# Interface mutations in an antibody Fv directed at an addiction module antidote protein

The site on the addiction module antidote protein from Pseudomonadota posed a mixed chemical problem. Its largely helical surface combined a patch of methionine and tyrosine, a cluster of glutamates, and a C-terminal stretch of charged and small nonpolar residues. An antibody Fv had to cover the hydrophobic parts without leaving nearby polar groups buried and unpaired. All structures and binding effects described here were computed, and none was measured.

Target sequence: MTVTTREFDAARYLKNEKMMAMYLETVLEEGTTAEFIQALNTVARAKGMSELAEKTGIGRESLYKTLSSEKPRFDTILKIISALGLSLSINAKDAVA

Starting Fv: VH: QVQLQESGPGLVKPSETLSLTCTVSGFLSDRHYYHWVRQAPGKGLEWLGVINTSGSTNYNTPFTSRLTISVDTSKNQFSLKLSSVTAADTAVYYCARGYTRYISHWGQGTLVTVSS VL: EIVLTQSPDFQSVTPKEKVTITCRASQSVSFYLHWYQQKPDQSPKLLIPHALMLASGIPSRFSGSGSGTDFTLTINSLEAEDAATYYCQQGQSRPWTFGQGTKLEIK

Modelled complex:
């Protein structure tokens, strides 16, 4: 992974949705699933778990469990991403674009 | 940490084909993209093109007629051929590995001089 | 093709000073602007992918900012080993392009 989490100041990337998207996209491309879930946890905690619980309709304990899990439910991850004001997209890996 | 090493002739005659090979430590990964970049003496960096492990390529516009990048996953290698060279093609040639938007690792570079 | 223009071309600086290098794109590249350091007779080395993100092993005195067309690389307290040429690169569209480079020398 070319980005180090030890020197990473997540607060710099949590100022708006575009910065959150760029941060999470980079971790998703370069890191492991666990690193992505940790990055999502960092963003979720910074935005506030109570507010996230209200937006998703998911209890706070369930959100904490998901974001600390090695194998979280994907439908819950999608709800969290949506509640953060973000969306996922799938793109072909193509060197000829 | 991945290492990339260029190899090939350092001297090429005008009008001939410049040919280089990059050997990548470990294996070529379908999570990565493999690039050639050059730097004329005292000048800046010029992106030449990219290849993935499926052999799909993209070349910088001025080179589309002269450049071929190829890959051999069984040897953990990718290569560059630049035909019809002139003195303007004298440069340090770097092979590199990256992700969809940038280069993360560079080879040491090899100087290729085009001279009679 | 997207043209990247760096400023300044050259700067002679004293250790411990804050150094700012800019890169301006001819059209928006979003956050897909990346910084590399190239010391004399060496290969380029990744400093900051995606405008803002510090690459692994890069000292915290380096930082990046900006999005769209205007980007800045900052060295908070310059050290002698930072004497190098710095390049920006855009990855928004093919062909990828580099800025012309900014050479930093130590006084």
């Amino acid at each position: 992974m070319t980005v180090t989490t030890r020197e990473f100041d997540a607060a710099r990337y949590l100022k708006n949705e575009k910065m959150m998207a760029m941060y999470l996209e980079t971790v998703l491309e370069e890191g492991t699933t666990a690193e992505f879930i940790q990055a999502l946890n960092t963003v979720a905690r910074a935005k506030g778990m109570s507010e996230l619980a209200e937006k998703t309709g998911i209890g706070r304990e369930s959100l904490y469990k998901t974001l600390s899990s090695e194998k979280p439910r994907f439908d819950t991850i999608l709800k969290i991403i949506s509640a953060l004001g973000l969306s996922l997209s799938i793109n072909a890996k193509d060197a000829v674009a | 940490q991945v290492q990339l090493q260029e190899s090939g002739p350092g001297l090429v005659k005008p009008s001939e084909t410049l040919s280089l090979t990059c050997t990548v430590s470990g294996f070529l990964s379908d999570r990565h993209y493999y690039h050639w970049v050059r730097q004329a003496p005292g000048k800046g960096l010029e992106w030449l093109g990219v290849i993935n492990t499926s052999g799909s390529t993209n070349y910088n516009t001025p080179f589309t007629s002269r450049l071929t990048i190829s890959v051999d996953t069984s040897k953990n290698q990718f290569s560059l051929k630049l035909s019809s060279v002139t003195a303007a093609d004298t440069a340090v040639y770097y092979c590199a590995r990256g992700y969809t938007r940038y280069i993360s690792h560079w080879g040491q570079g090899t100087l290729v001089t085009v001279s009679s | 093709e997207i043209v990247l223009t760096q400023s300044p071309d050259f700067q002679s600086v004293t250790p411990k000073e804050k150094v700012t290098i800019t890169c301006r794109a001819s059209q928006s590249v979003s956050f897909y602007l990346h910084w590399y350091q190239q010391k004399p007779d060496q290969s380029p080395k990744l400093l900051i992918p995606h405008a803002l993100m510090l690459a692994s092993g890069i000292p915290s005195r380096f930082s990046g900012s900006g999005s769209g067309t205007d980007f800045t690389l900052t060295i908070n307290s310059l050290e002698a080993e930072d004497a190098a040429t710095y390049y920006c690169q855009q990855g928004q569209s093919r062909p990828w392009t580099f800025g012309q480079g900014t050479k930093l020398e130590i006084k």

Binder residues are marked HC (heavy chain) or LC (light chain) and numbered sequentially along each chain. Each variant was made from, and compared with, the best design up to that point, called the reference.

## 1. HC T100I

HC T100I, in CDR-H3, was predicted to weaken binding and was not kept. The threonine had rested against target E29 and hydrogen-bonded to it through backbone and side chain. Isoleucine lacks the hydroxyl, a plausible cost beside a carboxylate, but the variant could not be placed reliably enough to assign its contacts.

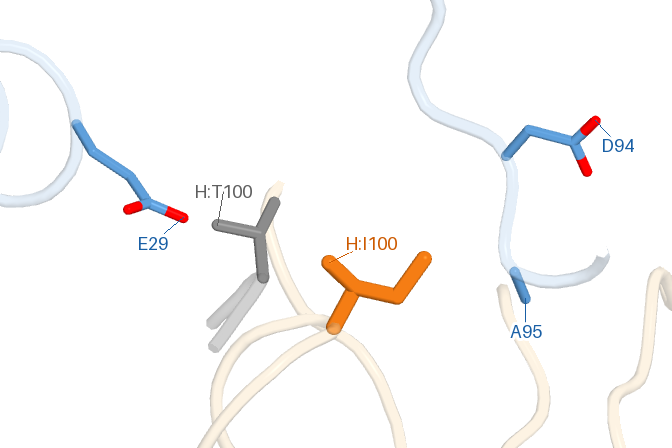
HC T100I overlaid on the reference pose near target E29, D94 and A95, with the old side chain gray, the new one orange and target residues blue. Each close-up shows one of several predicted models, with close polar atoms joined by dashes; some don't hold up in repeat predictions, and the text doesn't count them.

## 2. LC G91K

The calculation favored LC G91K, in CDR-L3, and this variant became the reference. Glycine had made no consistent target contact, and lysine only grazed target A97. Elsewhere, HC Y33 settled against target A97, HC N52 met target V96, and LC L54 formed a backbone hydrogen bond with target T4. HC D30 lost its bond to target K93, and LC L52 its packing on target M22. The lysine's own contact seemed too slight to explain the gain.

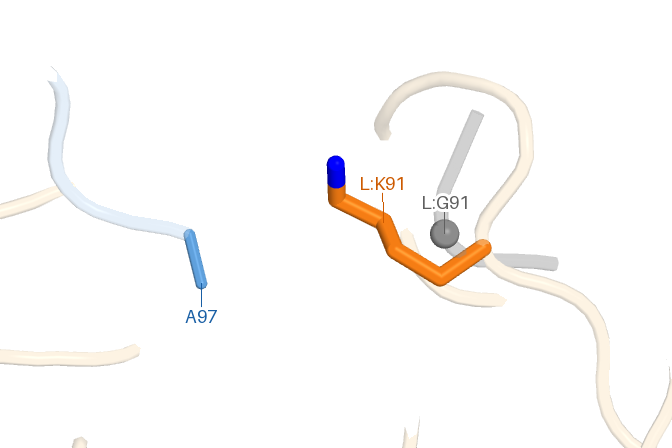
LC G91K beside target A97.

## 3. LC K91F and LC W96F

Combining LC K91F and LC W96F in CDR-L3 was predicted to be highly damaging, and the reference stood. LC F91 lost the lysine's light touch on target A97, while LC F96 lay against that residue as tryptophan had. The Fv shifted, losing contacts that included the hydrogen bond from LC H50 to target T26. Removing polar groups from this loop may have disturbed its seating, although the mutations were not separated.

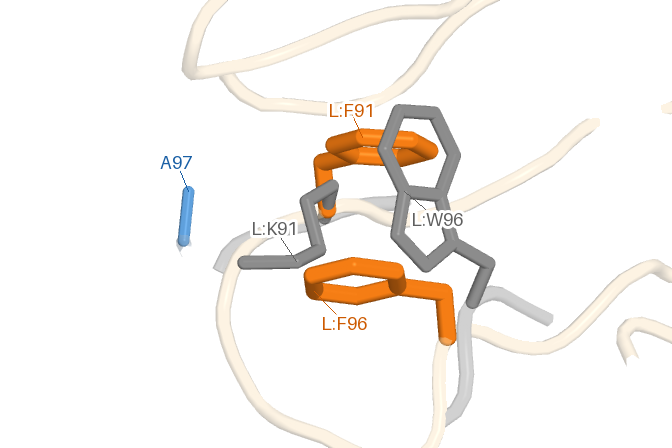
LC K91F and LC W96F with target A97.

## 4. HC D30T and HC Y99E

With HC D30T in CDR-H1 and HC Y99E in CDR-H3, the modelled interaction became much weaker, so neither was retained. The aspartate had only brushed target K93, whereas the tyrosine had lain across target E29 and E30. No reliable pose emerged for the variant. Repulsion between the new glutamate and that acidic pair was a reasonable explanation, though the threonine may have contributed.

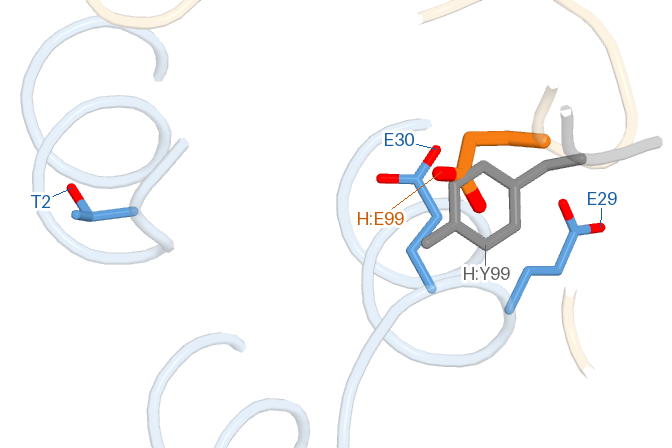
HC Y99E near target T2, E29 and E30.

## 5. HC V50L and HC S56F

The CDR-H2 mutations HC V50L and HC S56F were predicted to be beneficial and entered the reference together. Valine had packed against target V96, which serine had just reached. In the shifted pose, leucine lightly touched target A97 and phenylalanine lay against target D94. HC Y33 left target V96 and hydrogen-bonded to the backbone of target K93 and D94. The larger side chains apparently reseated the target's C-terminal stretch, trading nonpolar contact for backbone recognition.

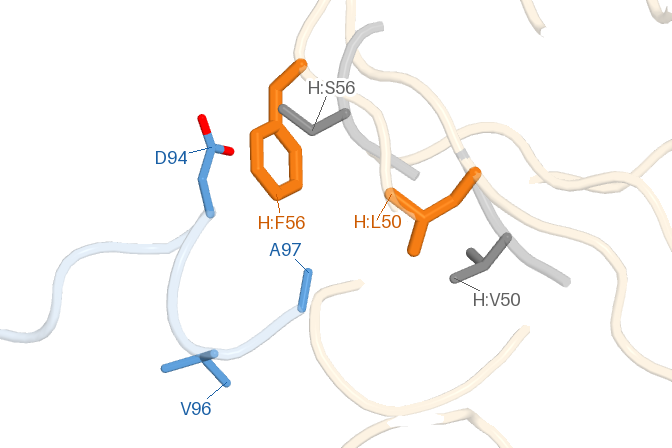
HC V50L and HC S56F with target D94, V96 and A97.

## 6. LC K91L

LC K91L was disfavored by the calculation, and lysine stayed. In the current reference, the lysine hydrogen-bonded to the backbone of target V96 and packed against target A97. Leucine preserved only the packing, and HC Y33 lost its bond to the target D94 backbone. This suggested that nonpolar bulk could not replace an amine able to donate a hydrogen bond.

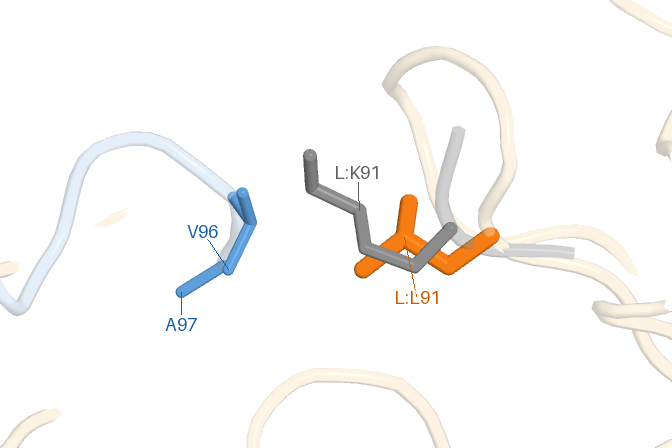
LC K91L next to target V96 and A97.

## 7. HC R31N and HC Y99F

HC R31N in CDR-H1, together with HC Y99F, was predicted to be neutral, leaving the reference unchanged. Arginine's hydrogen bonds to the backbone of target E29 and G31 gave way to a marginal asparagine contact with target K93, and the pose moved. Phenylalanine still covered target E29 and E30. The tyrosine hydroxyl and the arginine bonds therefore looked dispensable, although new packing elsewhere, including LC F31 against target M19, could have masked a cost.

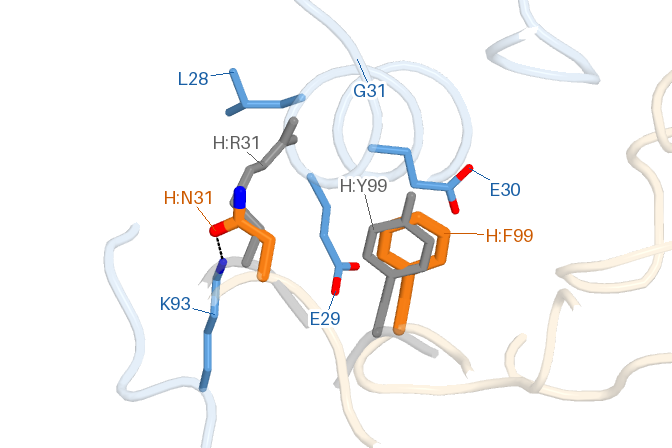
HC R31N and HC Y99F with target L28, E29, E30, G31 and K93.

## 8. HC Y33K and HC N58S

Pairing HC Y33K in CDR-H1 with HC N58S in CDR-H2 was predicted to be deleterious, and both were dropped. The tyrosine had packed against target K93, D94 and A97 and hydrogen-bonded to K93 and D94, while the asparagine had bonded to the target A97 backbone. Their replacements made only glancing contacts in a shifted pose. A new salt bridge between HC D30 and target K93 apparently could not offset the looser hold on the C-terminal stretch.

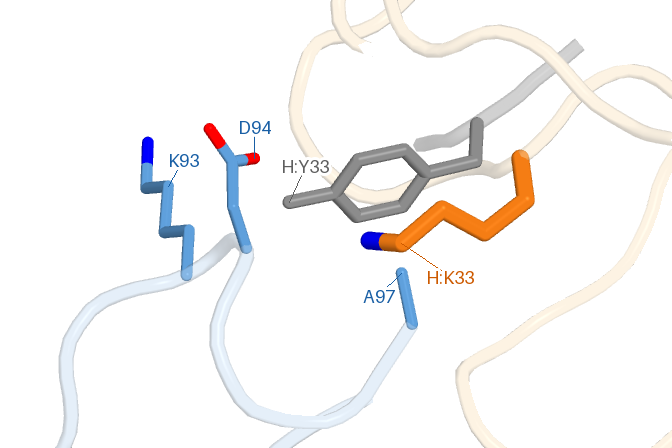
HC Y33K beside target K93, D94 and A97.

## 9. LC K91G and LC W96F

LC K91G with LC W96F weakened the modelled interaction and was not carried forward. Lysine and tryptophan had hydrogen-bonded to the backbone of target V96 and A97, respectively, and neither replacement stayed in contact with the target. Loss of the amine and indole donors was a likely cause, though their separate shares were unresolved.

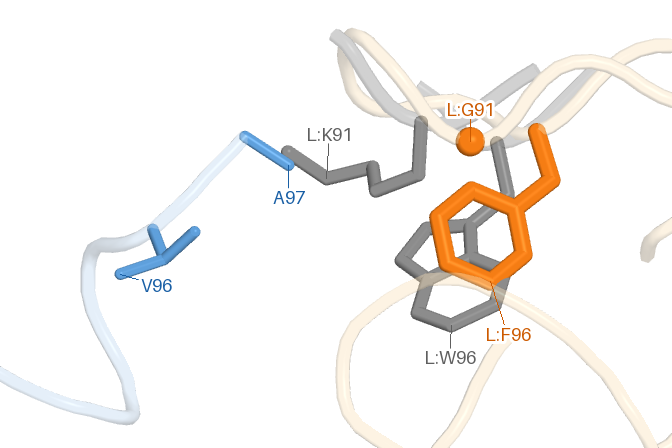
LC K91G and LC W96F near target V96 and A97.

## 10. LC L54D and LC K91M

The calculation disfavored LC L54D, in CDR-L2, combined with LC K91M, so the reference was retained. Leucine's backbone hydrogen bond to target Y13 was replaced by aspartate salt bridges to target R6 and R12, close to the like charge of target D9. Methionine kept none of the lysine's contacts, and the pose changed. The salt bridges may have been outweighed by that repulsion, by the lost hydrogen bonds, or by both.

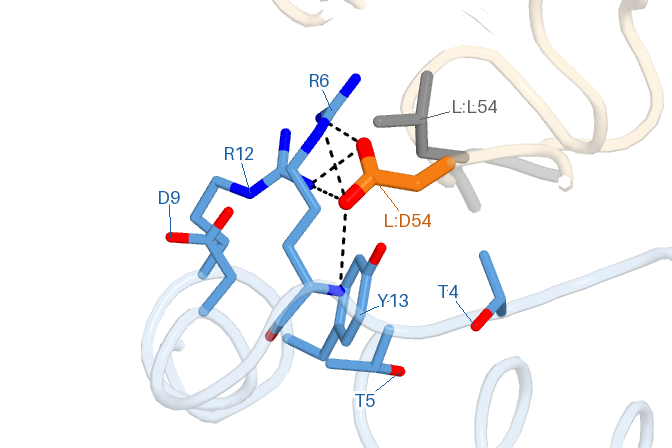
LC L54D among target R6, D9, R12 and Y13.

## 11. HC N52L and LC M53V

HC N52L in CDR-H2 and LC M53V in CDR-L2 were predicted to strengthen binding, and the pair joined the reference. Leucine exchanged asparagine's hydrogen bond to target D94 for packing against target K93, whose long aliphatic stem can suit a nonpolar neighbor. Valine kept methionine's contacts with target Y13 and T26 and met M22 in place of Y23. HC D30 gained a salt bridge to target K93 and HC F56 reached target A97, while HC Y33 lost its bonds to target D94. Better nonpolar fit plausibly explained the gain, but neither mutation could be credited alone.

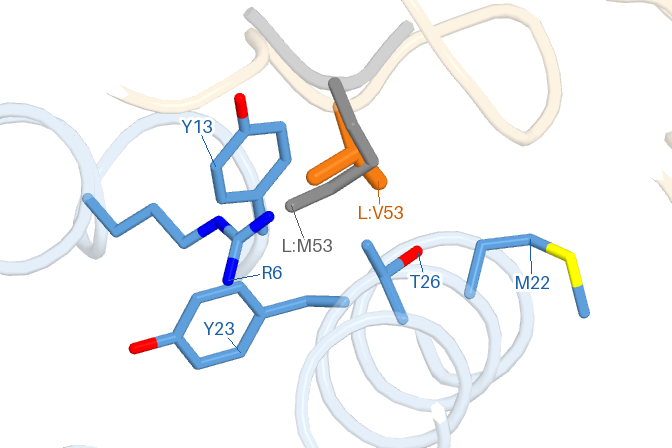
LC M53V with target Y13, M22, Y23 and T26.

## 12. HC R101N and LC S56E

The modelled interaction grew weaker with HC R101N in CDR-H3 and LC S56E in CDR-L2, and neither was adopted. Asparagine lost arginine's faint contact with target E29, while glutamate just reached target R6 from a previously unengaged position. These contacts did not explain the result. Both mutations made the Fv more negative, which may have been unfavorable near the target's glutamates.

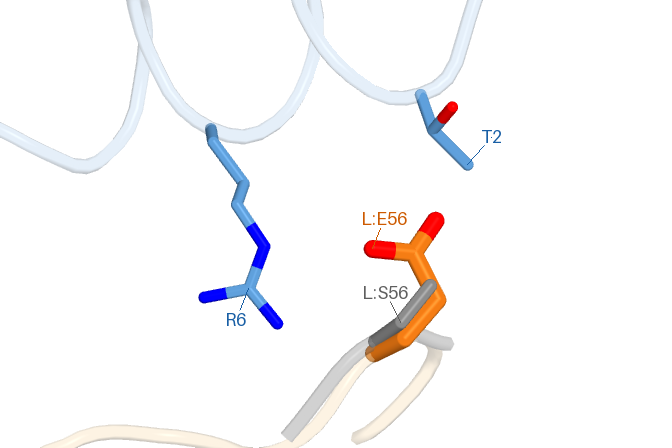
LC S56E near target T2 and R6.

## 13. HC T100I

Made in the current reference, HC T100I was again predicted to be deleterious and was set aside. Isoleucine preserved the backbone hydrogen bond to target E29 and the packing against target V96, but lost the side-chain bond to E29. With no other contact changing, the comparison pointed to the threonine hydroxyl as a useful partner for the carboxylate.

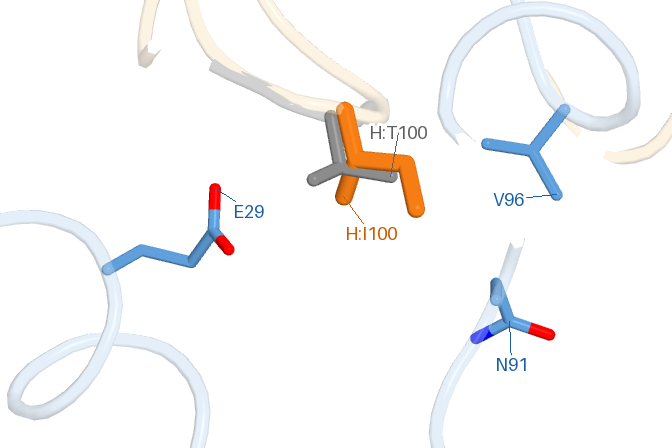
HC T100I with target E29, N91 and V96.

## 14. HC T100R

HC T100R was strongly disfavored by the calculation, and threonine remained. Despite its positive charge, arginine did not pair with target E29. It gave up the threonine's contacts, lying against target N91 and hydrogen-bonding to the target A92 backbone instead. The Fv shifted, and HC Y33 and HC L50 lost their packing on target A97. The side chain was probably too long for a position where a short hydroxyl had reached the glutamate.

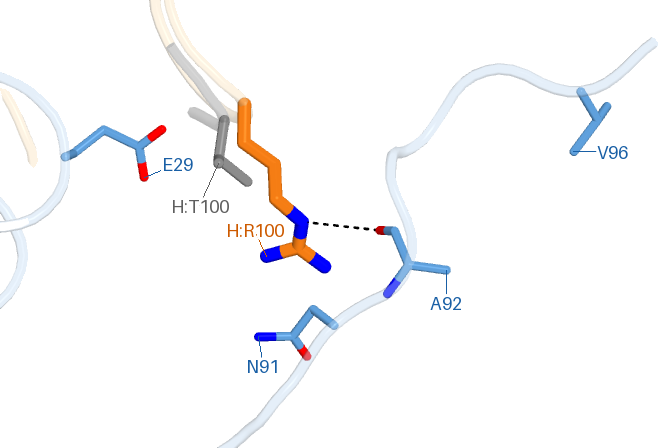
HC T100R among target E29, N91, A92 and V96.

## 15. LC F31D

In CDR-L1, LC F31D was predicted to be damaging and was not kept. Both side chains contacted target K18 and M22, but the variant lost the packing of LC H50 against target T26. Aspartate formed no salt bridge with the lysine. A small charged group presumably covered the methionine and the lysine's stem less well than an aromatic ring.

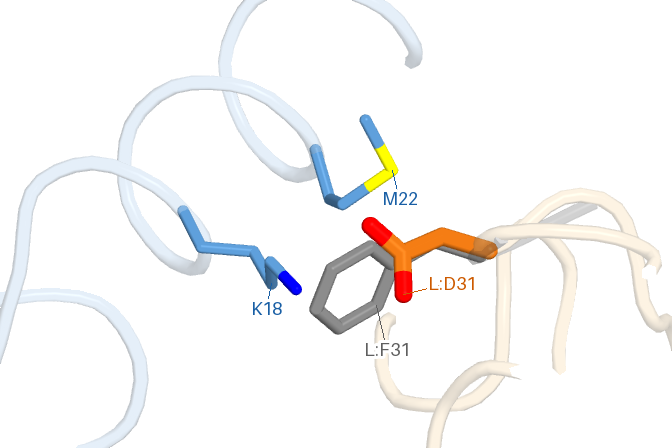
LC F31D beside target K18 and M22.

## 16. HC D30E

HC D30E was predicted to be tolerated, with no clear advantage, so the reference kept aspartate. The backbone hydrogen bond to target K93 survived, whereas the salt bridge to it disappeared. That ion pair thus seemed to contribute little, as is common when water competes for the charges.

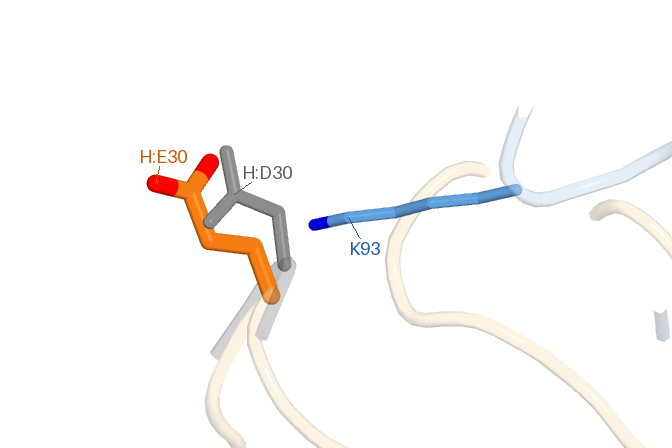
HC D30E next to target K93.

## 17. LC L52M and LC V53M

Introducing LC L52M and LC V53M into CDR-L2 made the modelled interaction weaker, and the reference held. LC M52 retained contact with target M19 but lost leucine's packing and backbone hydrogen bond to target Y13. LC M53 kept valine's partners and added target Y23, while LC W96 lost its bond to the target A97 backbone. Poorer engagement of target Y13 was a possible cause, as was the cost of ordering flexible methionines.

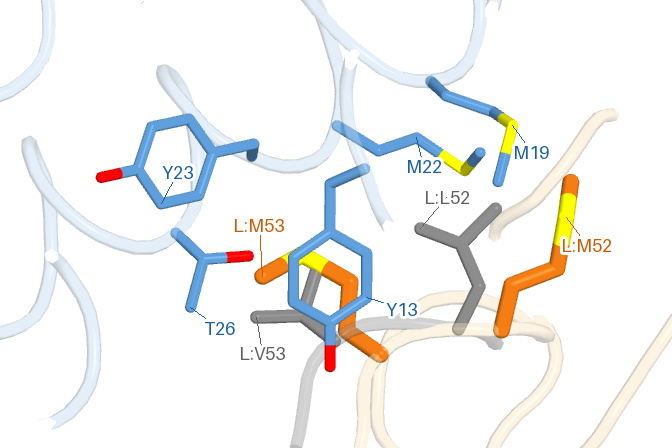
LC L52M and LC V53M with target Y13, M19, M22, Y23 and T26.

## 18. HC F56Y and LC S56E

HC F56Y together with LC S56E was predicted to weaken binding, and neither was carried forward. Tyrosine lay against target D94 and A97 as phenylalanine had, and glutamate grazed target R6 where serine had made no lasting contact. HC R31 lost its bond to the target L28 backbone. These small changes offered no clear explanation. LC S56E was shared with variant 12, which made it suspect, but it was never tested alone.

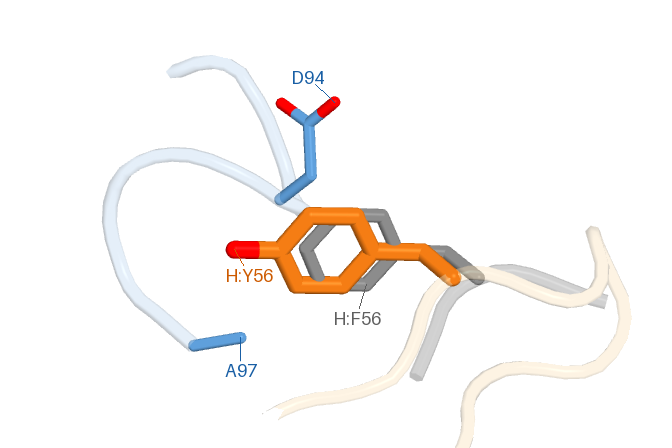
HC F56Y beside target D94 and A97.

## The final design and the target's preferences

Variant 11 was the best design overall. It carried HC V50L, HC N52L, HC S56F, LC M53V and LC G91K, and the calculation strongly favored it over the starting Fv, with a confidently modelled interface.

Final Fv: VH: QVQLQESGPGLVKPSETLSLTCTVSGFLSDRHYYHWVRQAPGKGLEWLGLILTSGFTNYNTPFTSRLTISVDTSKNQFSLKLSSVTAADTAVYYCARGYTRYISHWGQGTLVTVSS VL: EIVLTQSPDFQSVTPKEKVTITCRASQSVSFYLHWYQQKPDQSPKLLIPHALVLASGIPSRFSGSGSGTDFTLTINSLEAEDAATYYCQQKQSRPWTFGQGTKLEIK

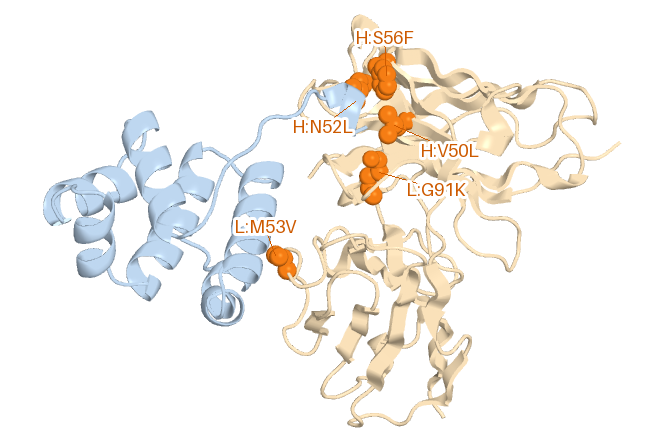
The whole final complex, with the target pale blue, the binder pale orange and side chains that differ from the start shown as orange spheres.

At the target's C-terminal stretch, K93 to A97, the predictions favored hydrogen-bond donors to the backbone, surrounded by nonpolar packing. Lysine at LC 91 had the most direct support, outperforming both glycine and leucine. Evidence for the donors LC W96 and HC N58, the aromatic HC Y33 and HC F56, and the leucines at HC 50 and 52 came only from paired mutations.

At target E29 and E30, the predictions favored a short hydroxyl side chain at HC 100 and an aromatic ring at HC 99. Over target Y13, K18, M19, M22 and T26, they favored phenylalanine at LC 31 and, in paired comparisons, branched aliphatic residues at LC 52 to 54, beside the hydrogen bond from LC H50 to target T26.

The calculations argued against removing the CDR-L3 donors, placing a nonpolar or long side chain at HC 100, and replacing interface rings with charged groups. Opposite charge alone was a poor guide: the predictions generally favored close fit and well-placed hydrogen bonds over extra opportunities for salt bridges.